# Nanobody design against a Streptomyces carrier domain-containing protein

Target, a carrier domain-containing protein from Streptomyces (possibly one domain of it): MDTPQAAHDRDIAWRIGRQVRSLLAVPDALTDDELAWADLFDHGLTSKEALVLVAWLKDEFGVNVQPRVVWGDPYVAALTELVASGGNGR

Starting nanobody, numbered sequentially along the chain: QVQLQESGGGLVQAGGSLRLSCAAAGRPVSEINVGWFRQAPGKEREFVGTMLPITGITYYADSVKGRFIISRDNAKNTVYLQMNSLKPEDTAVYYCAAQPLRGLSLRRFDYWGQGTQVTVSS

The predicted pose of the binder on its target:
């Protein structure tokens, strides 16, 4: 059973994963844990989808992420870390 | 620049437990993604598991889920791999590896330790 902070962080991961599934061609058989560290380029991420994802992250979590950051770290796990840090990545 | 040093390997009987340590220098473990990998003789290196530095969320290979636990001690700048219910097929050289938060690609770890041997006898 997760602590309140851990449950919050897993909710962030789940919400990002859900958006990624709606945006890209992710196989249904791929579990949420498998998706979290799957290379999104293998699932159809393009610069267009990266821009959509950046805009969505701002709307959903209030974080400003540059598209080149998504392009350099195309992972649900990496985006979750960015959101949990407040979008700083540092 | 990150330097990594594994320790804690050894010989253990099947069903036993062992804890590996990965001591990091150059960067805090709170700023890097540390992953564990292993390589058995004649086989390709395989991913074992990782702990993400900000959230603490862990991911494990299916072959070790429920048996291996990653933890970390920020004060000692060390990541641990607790290995329980060990099997002969867990015999391998175990490596810790690191990447900075930027460039989180589970296929590209830039910094590697020297490895520590784990041998599980029947």
């Amino acid at each position: 059973m997760d602590t309140p902070q851990a449950a919050h962080d897993r909710d962030i991961a789940w919400r990002i994963g859900r958006q990624v599934r709606s945006l890209l061609a992710v196989p249904d058989a791929l579990t949420d844990d498998e998706l979290a560290w799957a290379d999104l380029f293998d699932h159809g991420l393009t610069s267009k989808e990266a821009l959509v994802l950046v805009a969505w992250l701002k709307d959903e979590f209030g974080v400003n992420v540059q598209p080149r950051v998504v392009w350099g770290d195309p992972y649900v796990a990496a985006l979750t870390e960015l959101v949990a840090s407040g979008g700083n990545g540092r | 620049q990150v330097q990594l040093q594994e320790s804690g390997g050894g010989l253990v009987q099947a069903g036993g437990s062992l804890r590996l340590s990965c001591a990091a220098a150059g960067r805090p473990v709170s700023e890097i993604n540390v992953g564990w990998f292993r390589q058995a003789p004649g086989k390709e290196r395989e991913f074992v598991g990782t702990m993400l530095p900000i959230t603490g969320i862990t991911y494990y290979a299916d072959s070790v889920k429920g048996r291996f636990i990653i933890s970390r001690d920020n004060a000692k700048n060390t990541v641990y791999l607790q290995m329980n219910s060990l099997k002969p097929e867990d015999t391998a050289v175990y490596y810790c590896a690191a990447q900075p938060l930027r460039g989180l690609s589970l296929r590209r770890f830039d910094y590697w330790g020297q490895g520590t041997q784990v041998t599980v006898s029947s």

All structures, and every gain or loss in binding described here, are computational estimates rather than measurements.

## Step 1: Positions 52 and 55

With L to A at position 52 and T to Y at position 55, both in CDR2, predicted association deteriorated sharply. Binder L52 had rested against target A77 and E81, while binder T55 had touched target D9 and hydrogen-bonded with E81. The variant could not be placed reliably. Alanine may have left a cavity and tyrosine may have crowded E81. The starting design remained the incumbent.

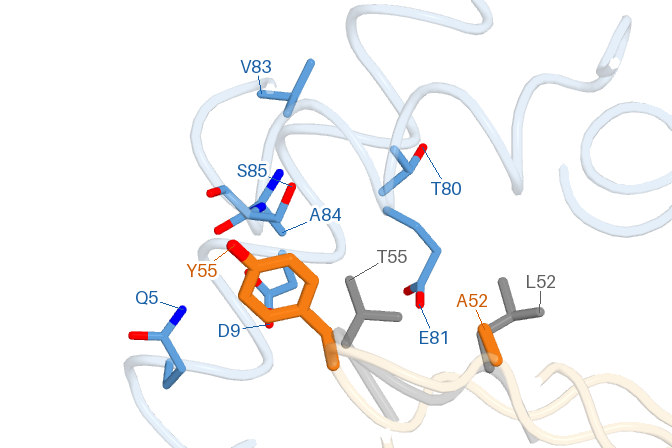
L52A and T55Y laid onto the earlier pose near target D9, T80 and E81, with old side chains gray, new ones orange and target residues blue. Only one of the repeated predictions is pictured each time, with dashes for its possible hydrogen bonds; the text counts only contacts that most of the models share.

## Step 2: Positions 52 and 104

After L to D at position 52 and L to K at position 104, modelled binding was far weaker. Binder L104, in CDR3, had contacted target A78 and made a backbone hydrogen bond to D73. Both mutations replaced hydrocarbon with charge, and the aspartate would plausibly repel target E81. No dependable complex emerged.

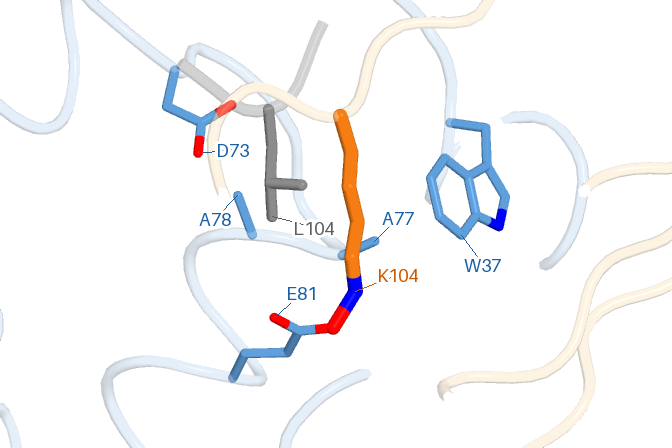
L104K near target D73, A78 and E81.

## Step 3: Positions 54, 99 and 106

The variant with I to V at position 54, Q to N at position 99 and L to I at position 106 was predicted to associate more readily than the incumbent. Binder V54 kept the backbone hydrogen bond to target E81 and the contacts with E81, A84 and S85. Position 99 had no stable target contact with either residue.

The visible change was in CDR3. Binder L106 had touched only target W37, whereas I106 also reached D73, Y75, A77 and A78 and made a backbone hydrogen bond to D73. Binder S105 gained a hydrogen bond to D73, although L104 lost target A78. Branched isoleucine may have seated the loop better, but its effect was not isolated. All three mutations entered the incumbent.

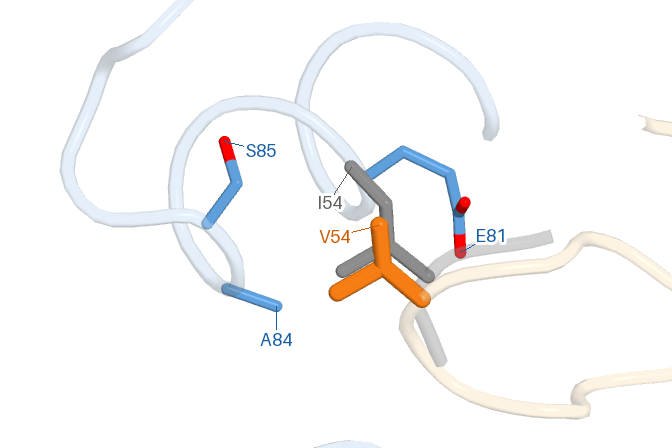
I54V beside target E81, A84 and S85.

## Step 4: Positions 33 and 102

With N to H at position 33 and R to K at position 102, predicted association deteriorated. Binder position 33, in CDR1, only grazed target W37 either way. Binder R102 had lain against target R90, but K102 merely brushed N88 and R90, perhaps because lysine lacks arginine's flat stacking group. Binder Y59 also lost target D33. Neither mutation was kept.

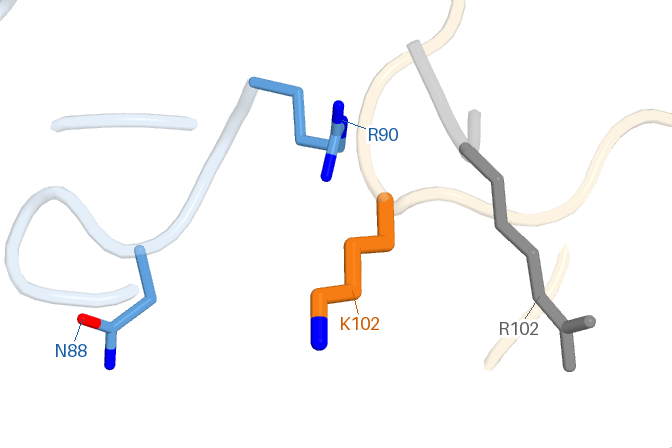
R102K near target N88 and R90.

## Step 5: Positions 54 and 59

Computed binding weakened after V to L at position 54 and Y to H at position 59. Binder L54 reproduced the valine's contacts. Binder Y59, in CDR2, had spanned target D33, A36, W37 and A77, while the smaller histidine retained only W37. Binder F47 also lost W37 and I106 lost A77. New contacts from binder P53, T55 and I57 apparently did not compensate, so the incumbent stood.

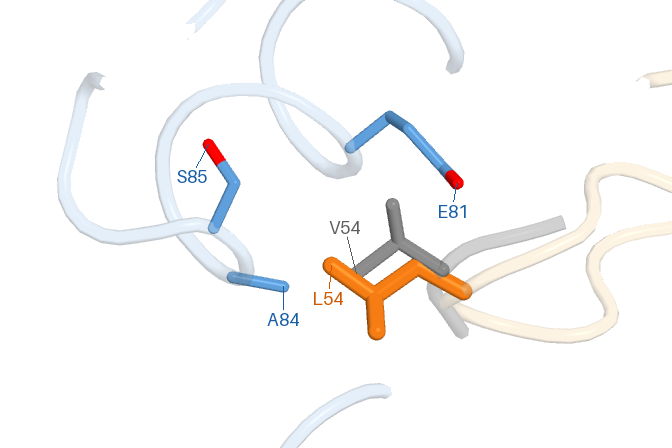
V54L beside target E81, A84 and S85.

## Step 6: Positions 52 and 54

The variant with L to H at position 52 and V to T at position 54 was expected to associate far less readily than the incumbent. Binder L52 had by now been touching target W37 as well as A77 and E81, with V54 farther along the E81 helix. Both mutations added polarity where hydrocarbon had met the target, a possible reason why no credible binding arrangement was found.

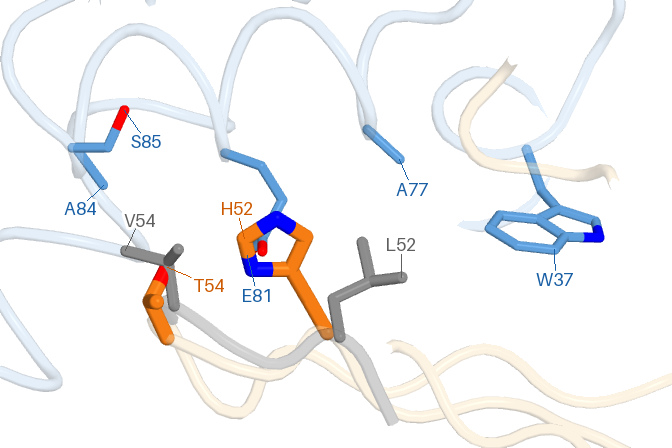
L52H and V54T laid onto the earlier pose near target W37, A77, E81, A84 and S85.

## Step 7: Positions 52 and 102

With L to H at position 52 and R to E at position 102, modelled association fell steeply and the binder's placement became uncertain. Glutamate might have complemented target R90, which binder R102 had touched, but no such pairing could be established. The histidine shared with step 6 pointed suspicion at the loss of L52.

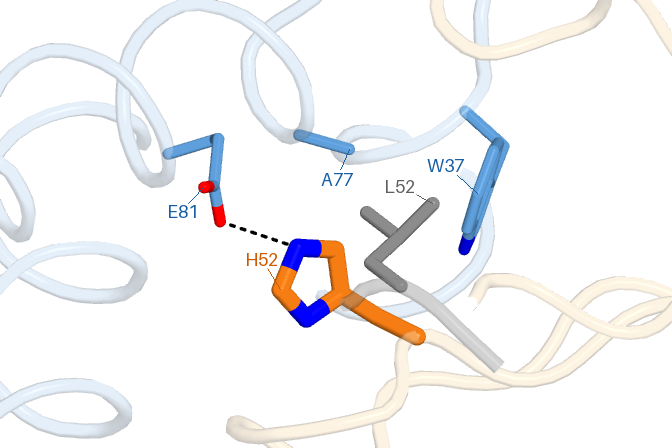
L52H near target W37, A77 and E81.

## Step 8: Positions 54, 55 and 59

After V to W at position 54, T to R at position 55 and Y to K at position 59, predicted binding was much poorer. Two compact binder residues against the target's E81 helix became bulky, and the ring that had covered target A36 and W37 became a flexible, charged chain. Any of these could explain the lack of a reliable complex.

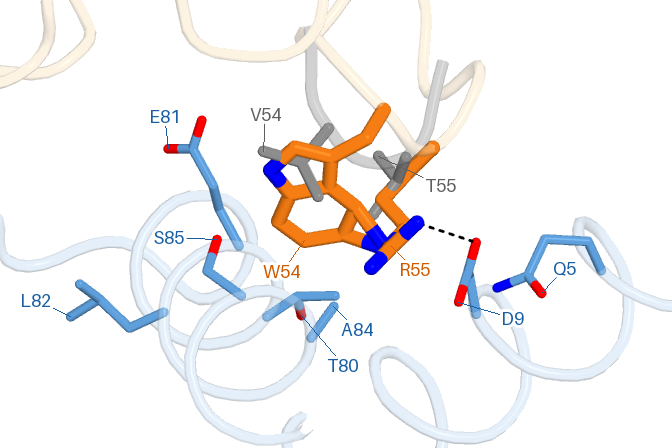
V54W and T55R near target D9, E81, A84 and S85.

## Step 9: Positions 53 and 59

The variant with P to E at position 53 and Y to L at position 59 was computed to associate less readily than the incumbent. Binder P53 had only skimmed target E81. Its replacement made a backbone hydrogen bond to E81 but brought two negative charges together.

Binder L59, like the earlier histidine, kept only target W37, and binder F47 and R107 both lost that residue. Binder T55 and I57 gained contacts, yet charge repulsion and reduced coverage probably outweighed them. The variant was dropped.

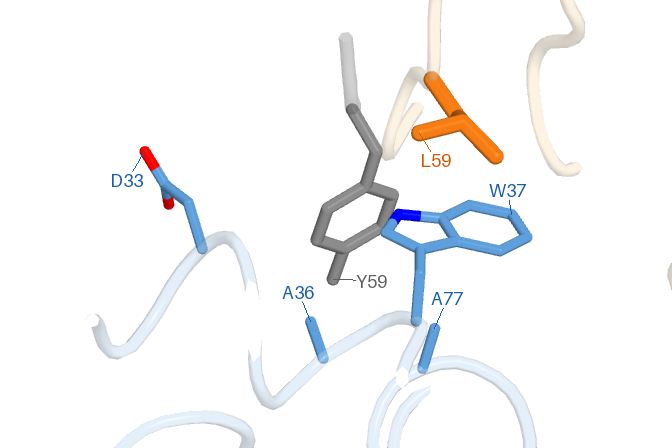
Y59L near target D33, A36, W37 and A77.

## Step 10: Positions 52 and 57

With L to R at position 52 and I to P at position 57, predicted association worsened greatly, leaving no trustworthy complex. Arginine offered a charge opposite to target E81, but may have fitted poorly beside W37 and A77. Binder I57 had touched target D9 and R10, and proline could have distorted CDR2 there.

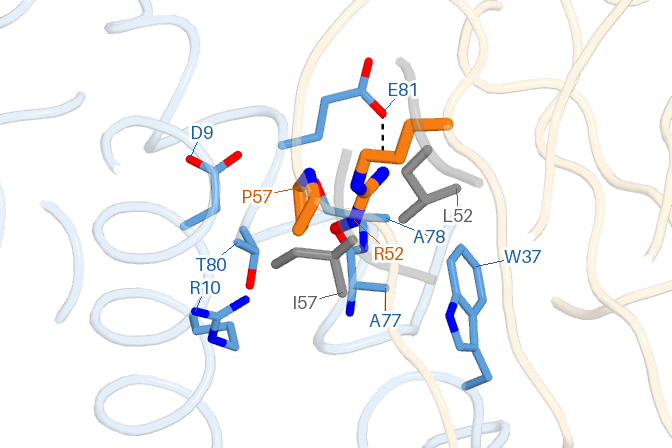
L52R and I57P near target D9, R10, W37, A77 and E81.

## Step 11: Positions 105 and 107

Modelled binding improved after S to R at position 105 and R to K at position 107. Binder S105 had hydrogen-bonded to target D73, whereas R105 only brushed G72 and D73. Binder K107 preserved the arginine's hydrogen bond to the target W37 backbone and its contacts with W37 and Y75. Binder L104 gained target L82, while Y59 lost D33.

The added hydrophobic contact, or extra positive charge near an acidic target, may have helped, but the contacts did not clearly explain the gain. Both mutations joined the incumbent.

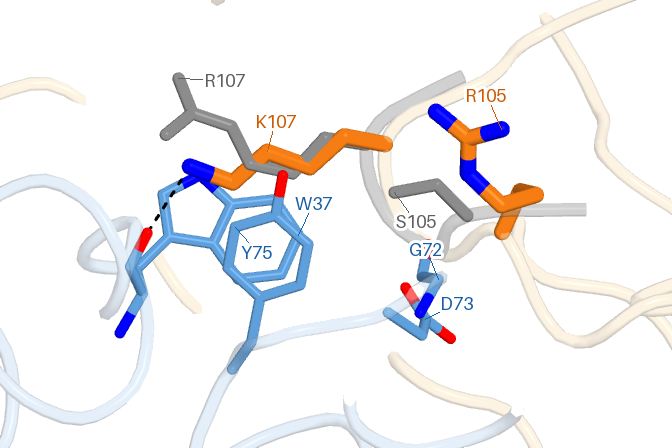
S105R and R107K near target W37, G72, D73 and Y75.

## Step 12: Positions 52 and 54

The variant with L to A at position 52 and V to Y at position 54 was predicted to associate much less readily than the incumbent, and could not be positioned with confidence. It removed bulk beside target W37 and A77 and added bulk beside A84 and S85. Side-chain volume evidently could not be traded this way along the helix.

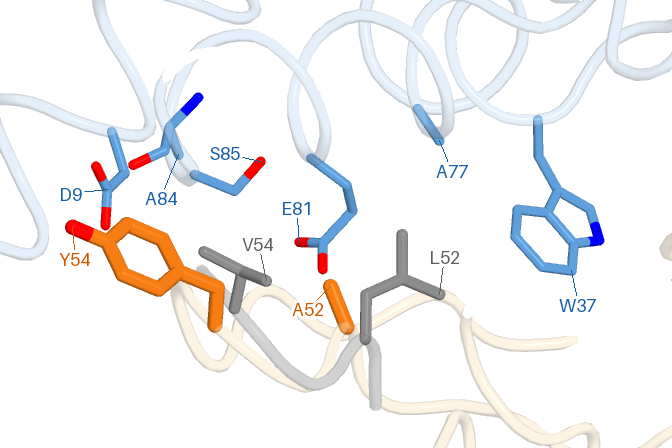
L52A and V54Y laid onto the earlier pose near target W37, A77, E81, A84 and S85.

## Step 13: Positions 54 and 55

With V to K at position 54 and T to R at position 55, computed association dropped drastically and no settled complex appeared. Positive charges might have suited target D9 and E81. However, the short binder residues had held E81 closely, partly through backbone hydrogen bonds, and long side chains may have disrupted that geometry.

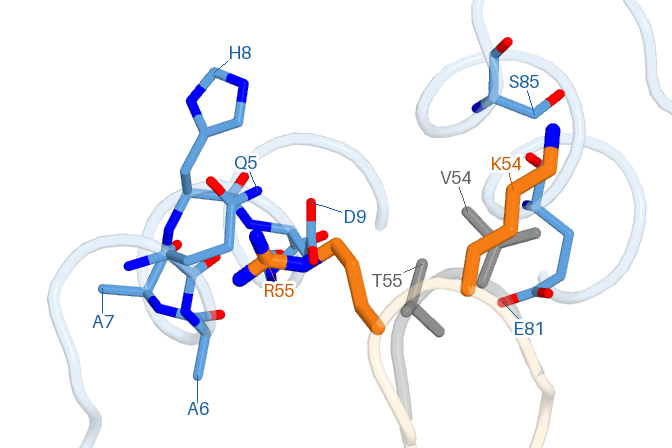
V54K and T55R laid onto the earlier pose near target D9, R10, E81 and S85.

## Step 14: Positions 52 and 106

After L to F at position 52 and I to M at position 106, expected binding was far weaker, with no dependable placement. Binder L52 and I106 had both met target W37 and A77, and I106 had also touched Y75 and A78. Both replacements were hydrophobic, which suggested that this patch also required a particular shape.

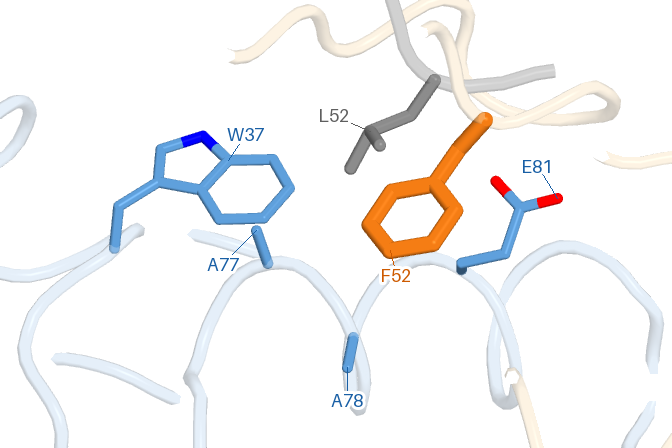
L52F near target W37, A77, A78 and E81.

## Step 15: Positions 52, 55 and 106

The variant with L to H at position 52, T to Y at position 55 and I to T at position 106 was modelled as associating far less readily than the incumbent. The first two mutations had each appeared in earlier large losses. Threonine kept isoleucine's branching but offered less hydrocarbon to target W37 and Y75. With the complex unresolved, their effects could not be separated.

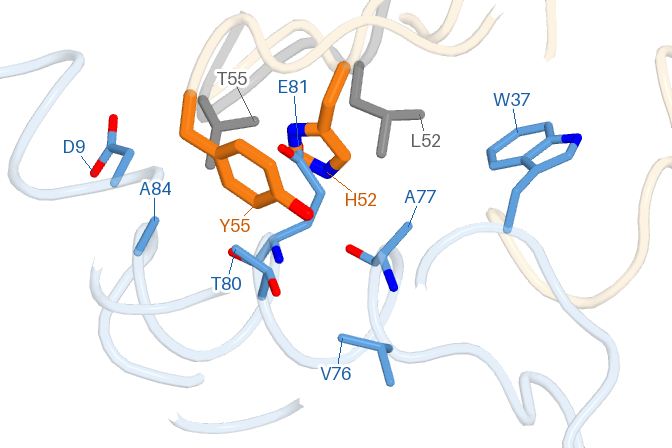
L52H and T55Y laid onto the earlier pose near target D9, W37, A77 and E81.

## Step 16: Positions 33 and 56

With N to S at position 33 and G to A at position 56, predicted association improved. Binder position 33 had no persistent target contact before or after, and position 56 only grazed target E81 in both forms. The contacts did not explain the gain, though alanine may have stiffened CDR2. Both mutations were carried into the incumbent.

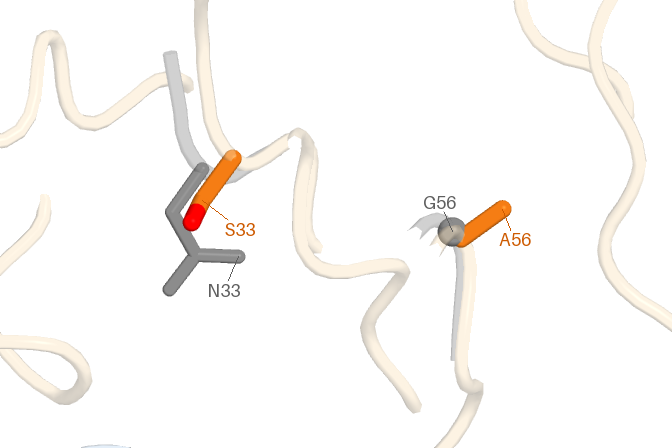
N33S and G56A, with no target residue close enough to be drawn.

## Step 17: Positions 53, 55 and 59

Computed binding declined severely after P to Q at position 53, T to I at position 55 and Y to K at position 59. Binder T55 had touched target D9, T80 and E81, and isoleucine lacked its hydroxyl for hydrogen bonding to E81. The variant also gave up proline's rigidity and the ring against target A36, W37 and A77. It yielded no convincing complex.

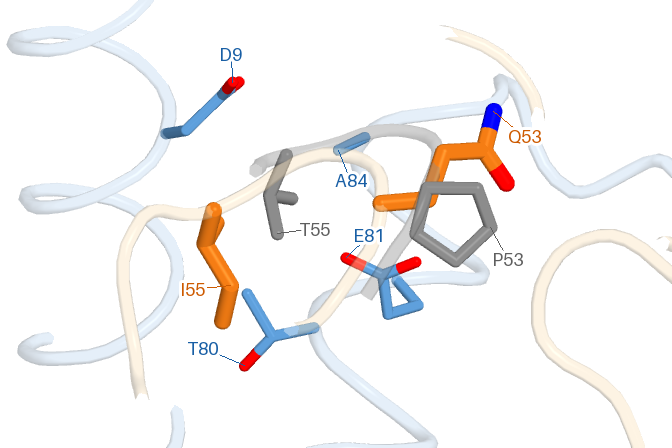
P53Q and T55I near target D9, T80, E81 and A84.

## Step 18: Positions 52 and 105

The variant with L to E at position 52 and R to K at position 105 was predicted to associate far less readily than the incumbent, and its placement was unreliable. Binder R105 had by then made a backbone hydrogen bond to target D73, which lysine could in principle retain. The likelier cause was replacing L52 with an acid beside target E81.

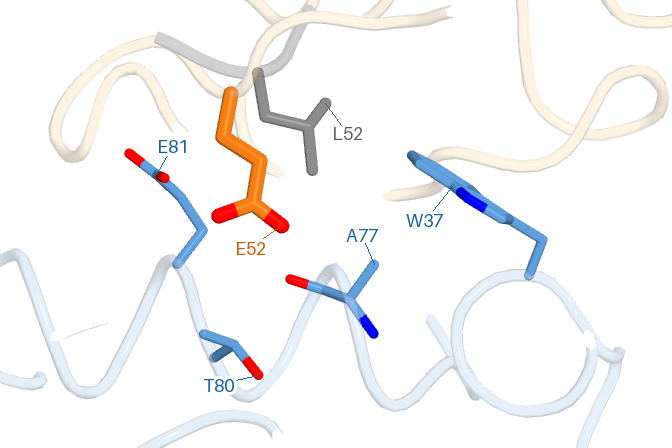
L52E near target W37, A77, T80 and E81.

## The final design

The step 16 design was the best overall, with a confidently modelled interface and far better predicted binding than the start. It carried the mutations from steps 3, 11 and 16.

Final sequence: QVQLQESGGGLVQAGGSLRLSCAAAGRPVSEISVGWFRQAPGKEREFVGTMLPVTAITYYADSVKGRFIISRDNAKNTVYLQMNSLKPEDTAVYYCAANPLRGLRIKRFDYWGQGTQVTVSS

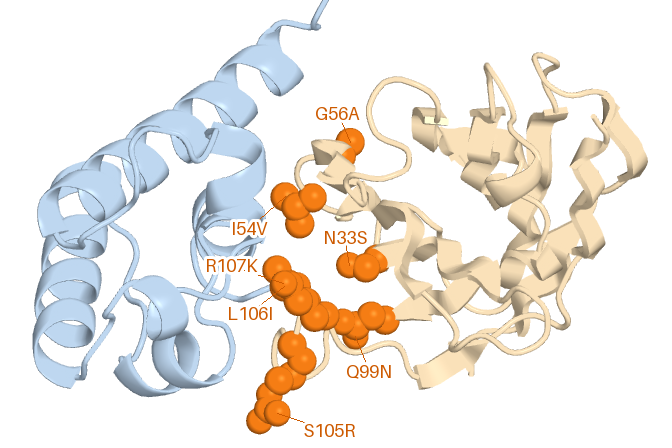
The final complex, with the target pale blue, the binder pale orange and side chains that differ from the start as orange spheres.

## What this target wants from a binder

The predictions favored hydrophobic cover over target W37 and A77, flanked by hydrogen bonds to E81 and D73. Because mutations always came in groups, the preferences at individual positions remained inferences.

In CDR2, they favored leucine at binder position 52, where every variant with a replacement lost heavily, whether it was small, aromatic or charged. Position 54 suited a compact aliphatic residue such as valine, position 55 a threonine bonded to target E81, and position 59 a tyrosine spanning target A36, W37 and A77.

In CDR3, the favored design placed L104 against target A78 and L82, and I106 against W37, Y75, A77 and A78. The backbones of binder R105 and I106 held target D73, while K107 bonded to the target W37 backbone. Binder framework residue F47 also covered W37. Binder D62 remained near the like charge of target E34, and no step tested relieving it.

The predictions argued against acids beside target E81, bulky or long charged residues at binder positions 54 and 55, and loss of the tyrosine at 59. The gains came from mostly conservative changes that left L52, T55 and Y59 intact.